Engineer: The target is ferrous iron transport protein A from Verrucomicrobiales, or possibly one domain of it, and the binder is a nanobody.

Target sequence: MPPALADHRDSGNAMTLNQVKAGCDVQIRVLSGPSCDRLRDLGFCEELRIRKISDGRNLICSICGTRMAISRELADQVFVCPVG

Starting nanobody: QVQLVESGGGLVQAGGSLRLSCAASGIIFSRTVNAWYRQDPGKQRALVARIFMDGRTVYDDSVKGRFTISRDNAKNTVHLQMNSLKPEDTAVYYCNAVDLSRKREYWGQGTQVTVSS

Predicted structure:
Amino acid sequence: MPPALADHRDSGNAMTLNQVKAGCDVQIRVLSGPSCDRLRDLGFCEELRIRKISDGRNLICSICGTRMAISRELADQVFVCPVG
Amino acid sequence: QVQLVESGGGLVQAGGSLRLSCAASGIIFSRTVNAWYRQDPGKQRALVARIFMDGRTVYDDSVKGRFTISRDNAKNTVHLQMNSLKPEDTAVYYCNAVDLSRKREYWGQGTQVTVSS
């Protein structure tokens, strides 16, 4: 048997909302960047499940059943992980 | 207490290179997502480059092919190699770390980069 190798993929699976493919469900892990207060005012918060809908001129996502358009700059401040 | 300290900024002629470094205490960079941001007077900080825990990188379009972000986990440092510098690269550059487990972000104090023509 080969020696057991530690699986490090879980620690490296974080991404921002900009890197998520349209149609995917993700969970917010942290908000980080210069506009975090603005994101919280819009209803973004840790552990919330969201769905990325499109990558057009503005990024469109669904949050608590509400569709919302945000800039790509704001989306880069939303750190997420895939919903398994 | 977490502290991020940038170094390596300064004055350089157009076409030159600089290597920015960010050293951390109180946090382990291998367990964070790291980034460099820049700030122009009167504007919000803007992302320049990011490196994820698994080593994936993202760059602003204006710096692709010229700048390289890297992380040295053994030294607990993050670097930005800035090649082919242009006057429009002049800004204050900030180191950023996102700790997903603590749900915290941390910022350095900033280092000035000035590119003369």
């Amino acid at each position: 048997m080969p020696p057991a190798l530690a699986d490090h993929r879980d620690s490296g699976n974080a991404m921002t909302l900009n890197q998520v493919k349209a149609g995917c469900d993700v969970q917010i892990r942290v908000l980080s960047g210069p506009s975090c207060d603005r994101l919280r005012d819009l209803g973004f918060c840790e552990e919330l499940r969201i769905r990325k809908i499109s990558d057009g001129r503005n990024l469109i996502c669904s949050i608590c059943g509400t569709r919302m358009a945000i800039s790509r700059e704001l989306a880069d401040q939303v750190f997420v992980c895939p919903v398994g | 207490q977490v502290q991020l300290v940038e170094s390596g900024g300064g004055l350089v002629q157009a076409g030159g290179s600089l290597r920015l470094s960010c050293a951390a205490s109180g946090i382990i960079f291998s367990r964070t997502v790291n980034a460099w941001y820049r700030q122009d007077p009167g504007k919000q900080r803007a992302l320049v480059a990011r490196i994820f825990m698994d080593g994936r990188t993202v760059y602003d379009d204006s710096v692709k092919g010229r700048f390289t972000i890297s992380r040295d986990n053994a030294k607990n440092t993050v670097h930005l190699q800035m090649n082919s510098l242009k006057p429009e690269d002049t800004a204050v550059y900030y180191c950023n770390a996102v700790d997903l487990s603590r749900k915290r972000e941390y910022w350095g104090q900033g280092t000035q980069v000035t590119v003369s023509s």

Where is the site?

Analyst: It centres on the target's strand residues Arg29, Val30 and Phe79, bordered by loops around Ala14 and Ser32, with Glu47 and Asp76 offering negative charge. Numbering is sequential along each chain, without an antibody scheme. All structures and binding changes here are computed predictions, not observations.

Engineer: Is binding better after the nanobody mutation Glu105His, or not?

Analyst: Not. It's predicted to be worse. In CDR3, Glu105 hydrogen-bonds to the target's Ser32 and Gly33 backbone. With histidine, the complex can't be modelled reliably. A short ring may substitute poorly for that flexible carboxylate.

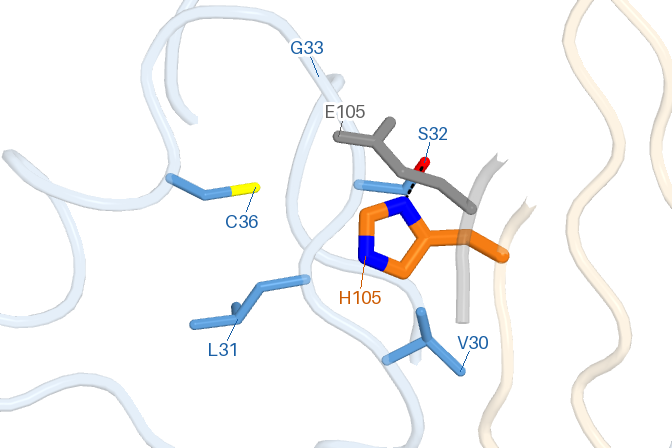
Glu105His near Ser32 and Gly33, with the old side chain gray, the new one orange and target residues blue. Only one of the repeated predictions is pictured each time, with dashes for its possible hydrogen bonds; the text follows the consensus of the predictions, so the two can differ.

Engineer: I need a binder at least as good as the best design so far, the starting one. Does Val98Phe clear that bar?

Analyst: No, it's predicted to fall short. Val98 in CDR3 sits against the target's Val30, Ser32 and Phe79. Phenylalanine leaves the binding position uncertain, perhaps because its ring is too large for that space.

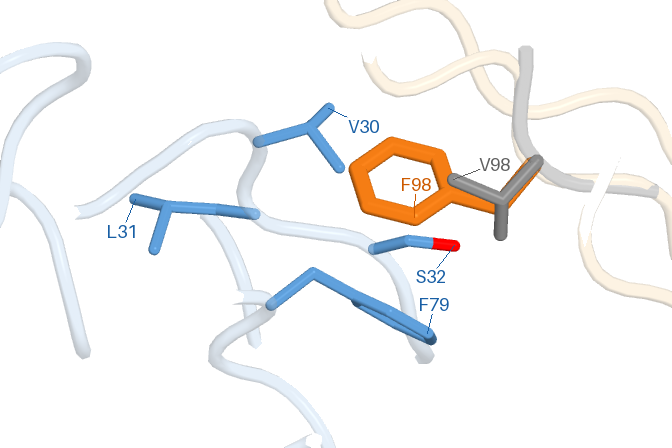
Val98Phe overlaid on the earlier pose, near target Val30, Ser32 and Phe79.

Engineer: What's Lys103His likely to do to binding?

Analyst: Likely nothing much. This CDR3 lysine forms a salt bridge with the target's Glu47. Histidine instead hydrogen-bonds to Glu47 and the Arg29 backbone and touches Glu46, which may compensate. Lysine stays.

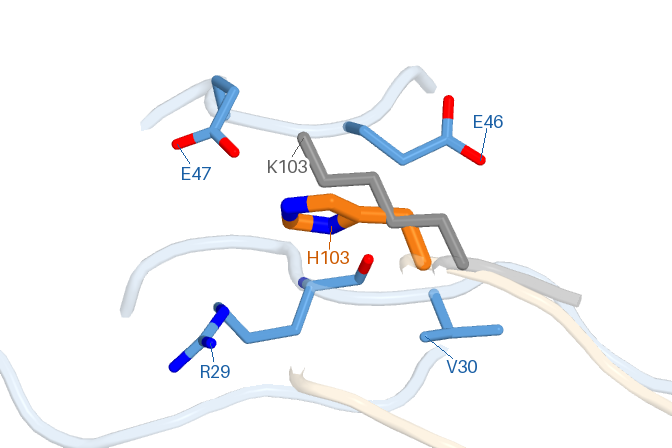
Lys103His near target Arg29, Glu46 and Glu47.

Engineer: Does Asp54Tyr improve binding, or not?

Analyst: Not. It's worse in the prediction. Asp54 in CDR2 has no lasting contact with the target, yet the tyrosine design has no dependable placement. The contacts don't explain why.

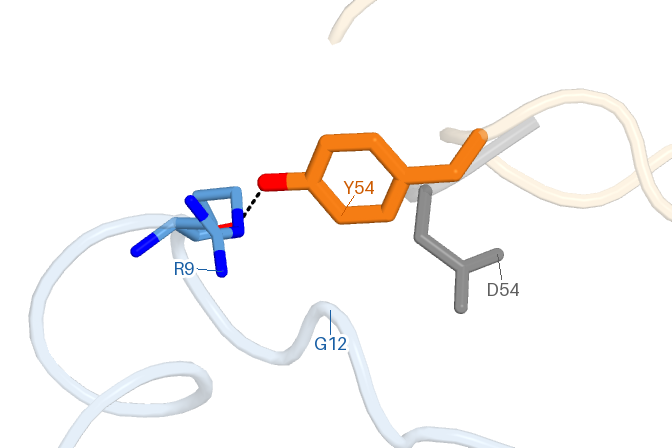
Asp54Tyr near target Arg9 and Gly12.

Engineer: Is Arg56Asn at least as good as the best design so far?

Analyst: Yes, it's predicted to roughly match it. Asparagine loses this CDR2 arginine's hydrogen bond to the backbone of the target's Ala14, so that bond seems dispensable. With no gain, arginine stays.

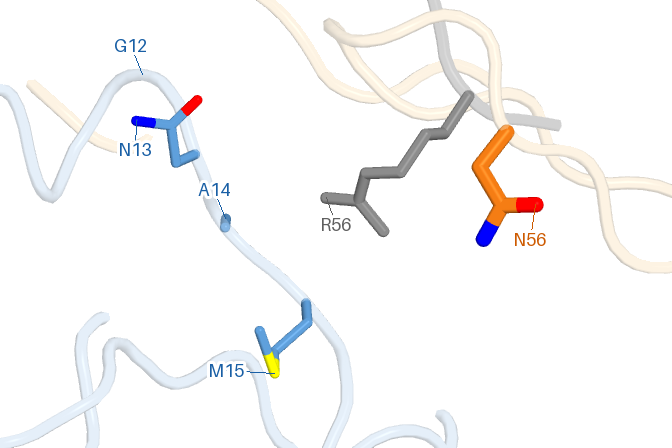
Arg56Asn beside the target loop from Gly12 to Met15.

Engineer: What's Arg50Tyr+Glu105Leu likely to do?

Analyst: Likely diminish binding. Arg50 in CDR2 lies against the target's Thr16 and Phe79 and hydrogen-bonds to its Asp76 backbone. Both that arginine and the hydrogen-bonding Glu105 are gone, and no trustworthy complex emerges. Neither mutation can be blamed individually.

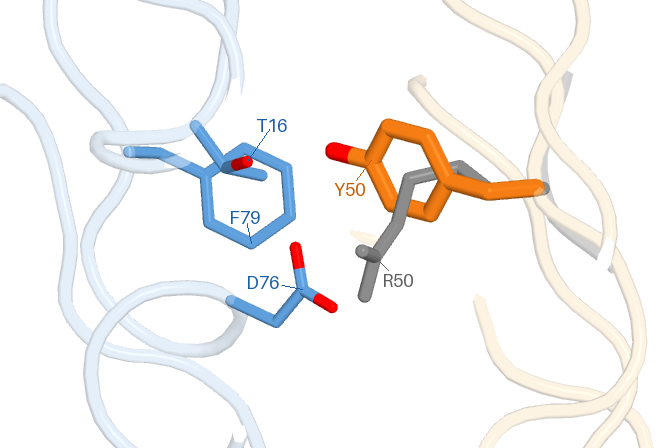
Arg50Tyr overlaid on the earlier pose, near target Thr16, Asp76 and Phe79.

Engineer: Is binding better after Phe52Ile, or not?

Analyst: Not. The prediction is worse. Phe52 in CDR2 covers the target's Ala14, Met15, Thr16 and Gln19. With isoleucine the pose is uncertain, suggesting that a branched chain can't replace the broad, flat ring.

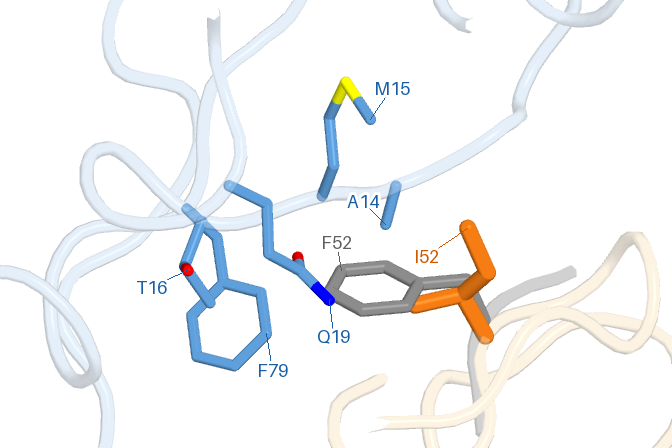
Phe52Ile near target Ala14, Met15, Thr16 and Gln19.

Engineer: I need to at least equal the best design so far. Does Leu100Trp clear that bar?

Analyst: Yes, and it's predicted to surpass it by a wide margin. Leu100 in CDR3 touches the target's Ala14, Val30 and Phe79. Tryptophan keeps those contacts, extends to Asp10, Arg29 and Val80, and hydrogen-bonds to the Asp10 backbone, while its own backbone bonds to Arg29. The large indole apparently fills space that leucine leaves empty. This becomes the best design so far.

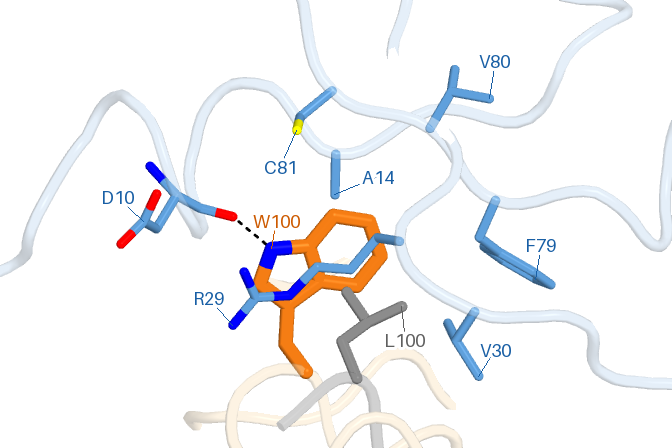
Leu100Trp among target Asp10, Ala14, Arg29, Val30, Phe79 and Val80.

Engineer: What's Arg50Pro likely to do on top of that?

Analyst: Likely diminish binding severely. Arginine engages the target's Asp76 backbone and Phe79, whereas the proline design can't be placed reliably. Proline can't donate a hydrogen bond and may also distort the nanobody's strand.

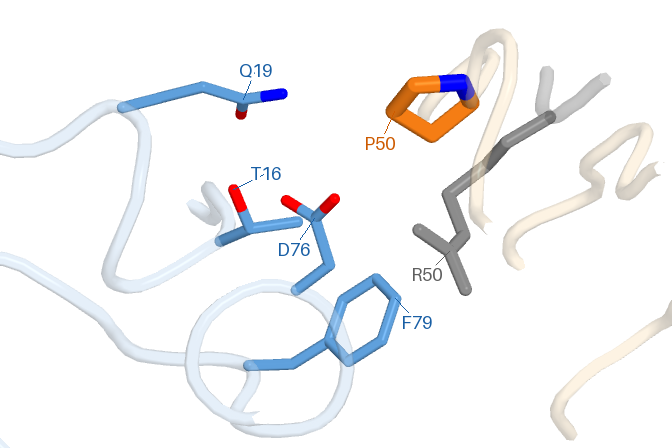
Arg50Pro near target Asp76 and Phe79.

Engineer: Is binding better after Phe52Gln+Val98Leu, or not?

Analyst: Not. It's modelled as worse. Glutamine trades the ring's broad coverage for a hydrogen bond to the target's Ala14 backbone. Leucine keeps valine's contacts with target Val30 and Phe79 and adds Ser32. Elsewhere, the nanobody's Val33 loses touch with Phe79, and Trp100 loses its backbone bond to Arg29. Either mutation could be responsible.

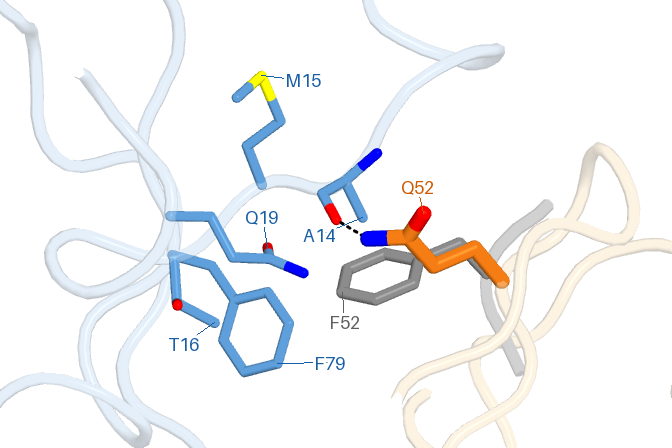
Phe52Gln near target Ala14, Met15, Thr16 and Gln19.

Engineer: Does Val98Ala at least match the best design so far?

Analyst: Yes, and it's predicted to surpass it. Alanine keeps contact with the target's Val30 but gives up Phe79, which the nanobody's Phe52 now reaches while leaving Gln19. A smaller residue may let its neighbours settle closer, consistent with the poorer phenylalanine and leucine designs. Ala98 is carried forward with Trp100.

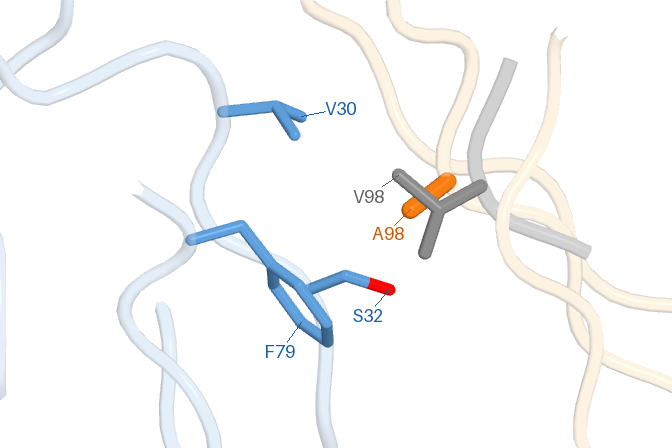
Val98Ala near target Val30, Ser32 and Phe79.

Engineer: What's Val33Ile+Val58Thr likely to do to binding?

Analyst: Likely enhance it. In CDR1, isoleucine meets the target's Phe79 as valine does, with slightly more hydrophobic bulk. In CDR2, Val58 makes no consistent contact, while threonine grazes target Gln19. The nanobody's Trp100 also gains target Cys81. The credit can't be divided, and both mutations join the best design so far.

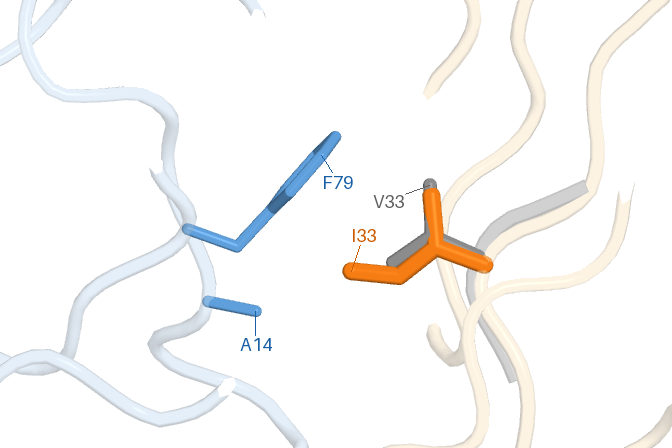
Val33Ile near target Ala14 and Phe79.

Engineer: Is binding better after Phe52Leu, or not?

Analyst: Not. It's expected to be worse. The ring now rests against the target's Ala14, Met15 and Phe79, while leucine only brushes Ala14 and Phe79. As with isoleucine, hydrophobicity alone seems insufficient.

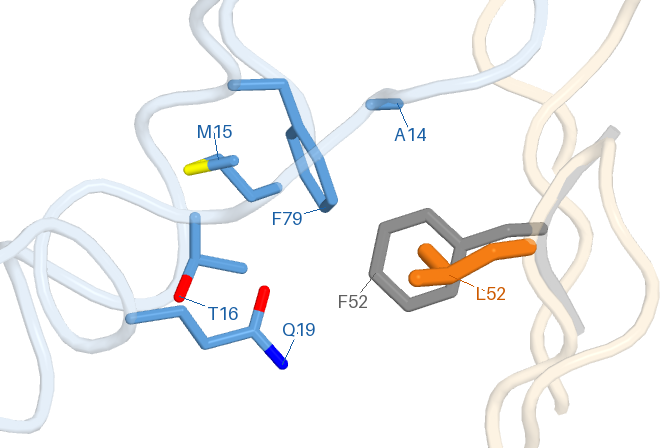
Phe52Leu near target Ala14, Met15 and Phe79.

Engineer: I need something no worse than the best design so far. Does Arg50Lys+Asp54Thr qualify?

Analyst: No, it falls short in the prediction. Lysine keeps the bond to the target's Asp76 backbone and the Phe79 contact, but lacks the salt bridge arginine now makes with Asp76. Threonine sits against target Gly12, which aspartate only skims. The missing salt bridge is a plausible cause, though this pair doesn't isolate it.

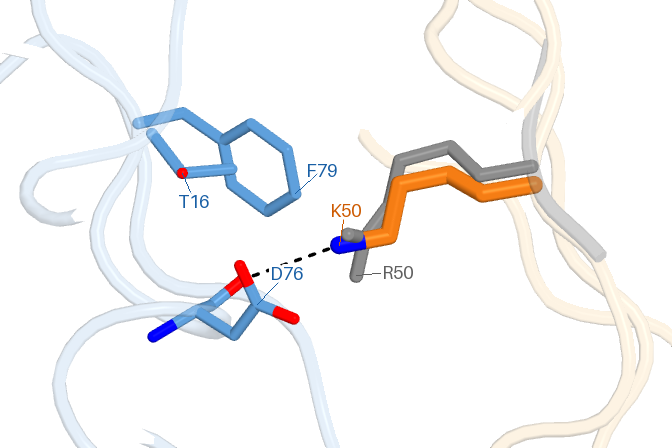
Arg50Lys near target Thr16, Asp76 and Phe79.

Engineer: What's Trp100Phe likely to do?

Analyst: Likely diminish binding. Phenylalanine still touches the target's Ala14, Arg29, Val30 and Phe79, and picks up Asp10, but loses Ser11, Val80, Cys81 and the backbone bond to Arg29. Like leucine, it seems too small to span this patch.

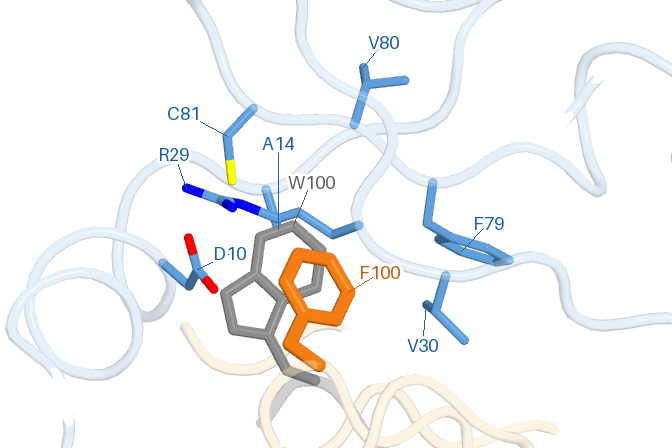
Trp100Phe among target Ala14, Arg29, Val30, Phe79, Val80 and Cys81.

Engineer: Is binding better after Ser101Gly, or not?

Analyst: Not better; predicted to be about unchanged. This CDR3 serine only grazes the target's Arg29, so losing that contact appears to cost little. Serine stays.

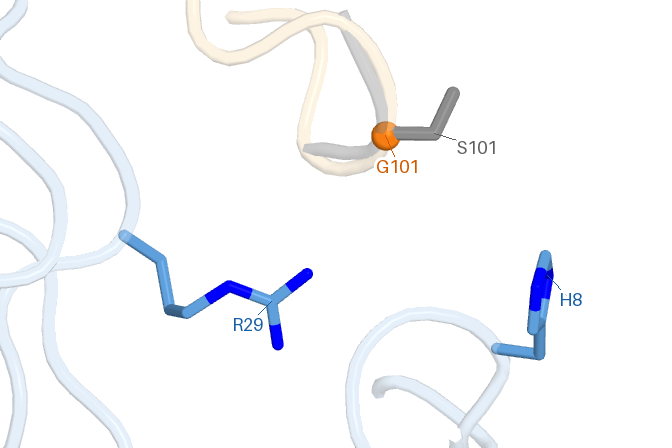
Ser101Gly near target His8 and Arg29.

Engineer: Does Met53Ser measure up to the best design so far?

Analyst: No, it's predicted to fall short. Met53 in CDR2 leans on the target's Ser11. Serine keeps that contact and adds a hydrogen bond to its backbone, but the nanobody's Phe52 loses target Met15. The new bond may not repay the lost nonpolar packing.

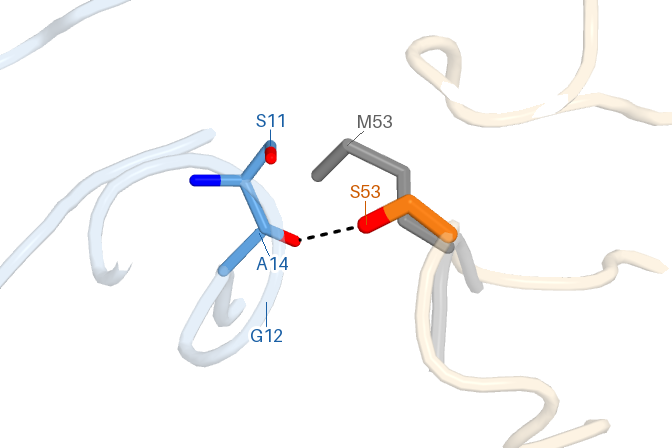
Met53Ser near target Ser11, Gly12 and Ala14.

Engineer: What's Arg104Leu likely to do to binding?

Analyst: Likely nothing. Either side chain at this CDR3 position makes only glancing contact with the target's Val30, so the charge seems unimportant. Arginine stays.

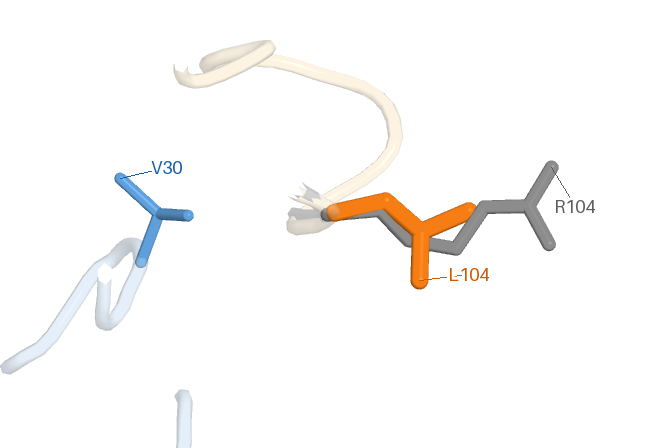
Arg104Leu near target Val30.

Engineer: Is binding better after Arg50Trp, or not?

Analyst: Not. It's predicted to be worse. Tryptophan lies against the target's Thr16, Asp76 and Phe79, but makes neither arginine's salt bridge nor its backbone hydrogen bond with Asp76. Bulk apparently can't replace those polar interactions.

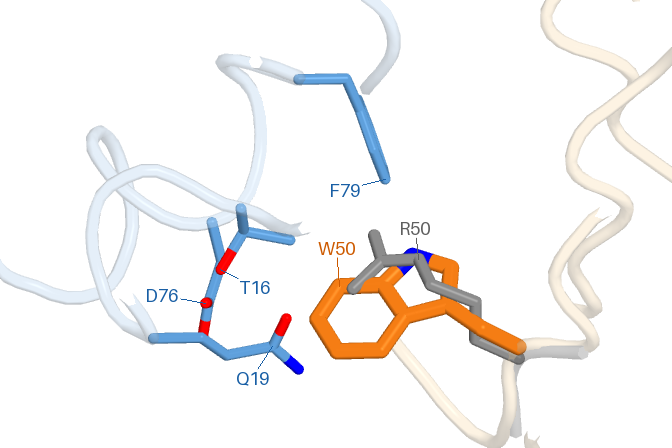
Arg50Trp near target Thr16, Asp76 and Phe79.

Engineer: Which design comes out best overall?

Analyst: Val33Ile+Val58Thr+Val98Ala+Leu100Trp. It's predicted to bind far better than the starting nanobody, with a confidently modelled interface.

Its sequence is: QVQLVESGGGLVQAGGSLRLSCAASGIIFSRTINAWYRQDPGKQRALVARIFMDGRTTYDDSVKGRFTISRDNAKNTVHLQMNSLKPEDTAVYYCNAADWSRKREYWGQGTQVTVSS

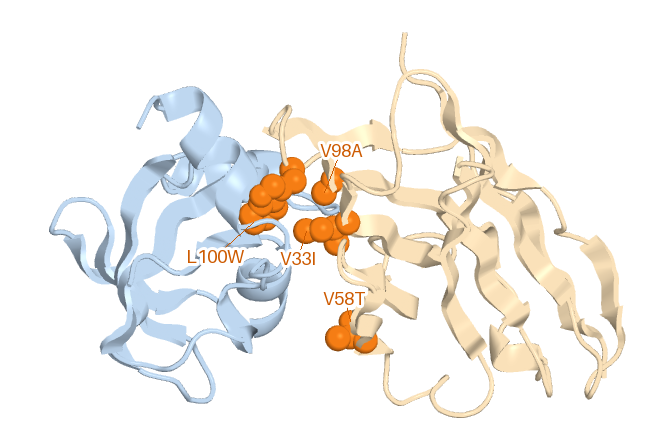
The whole final complex, with the target pale blue, the nanobody pale orange and side chains that differ from the start as orange spheres.

Engineer: So what does this target want from a binder?

Analyst: The predictions favor a large aromatic side chain over the target's Ala14, Val30 and Phe79, best supplied by Trp100, with a small residue such as alanine at nanobody position 98. They favor keeping the Phe52 ring against that same patch, Met53 by target Ser11, and Arg50 paired with target Asp76. The nanobody's Glu105 appears to suit the Ser32 loop, and Ile33 and Thr58 help as a pair.

Nanobody positions 56, 101, 103 and 104 tolerate the substitutions tried. The predictions disfavor bulky rings at 54 and 98, smaller side chains at 52, 53 and 100, histidine at 105, and replacing Arg50, above all with proline.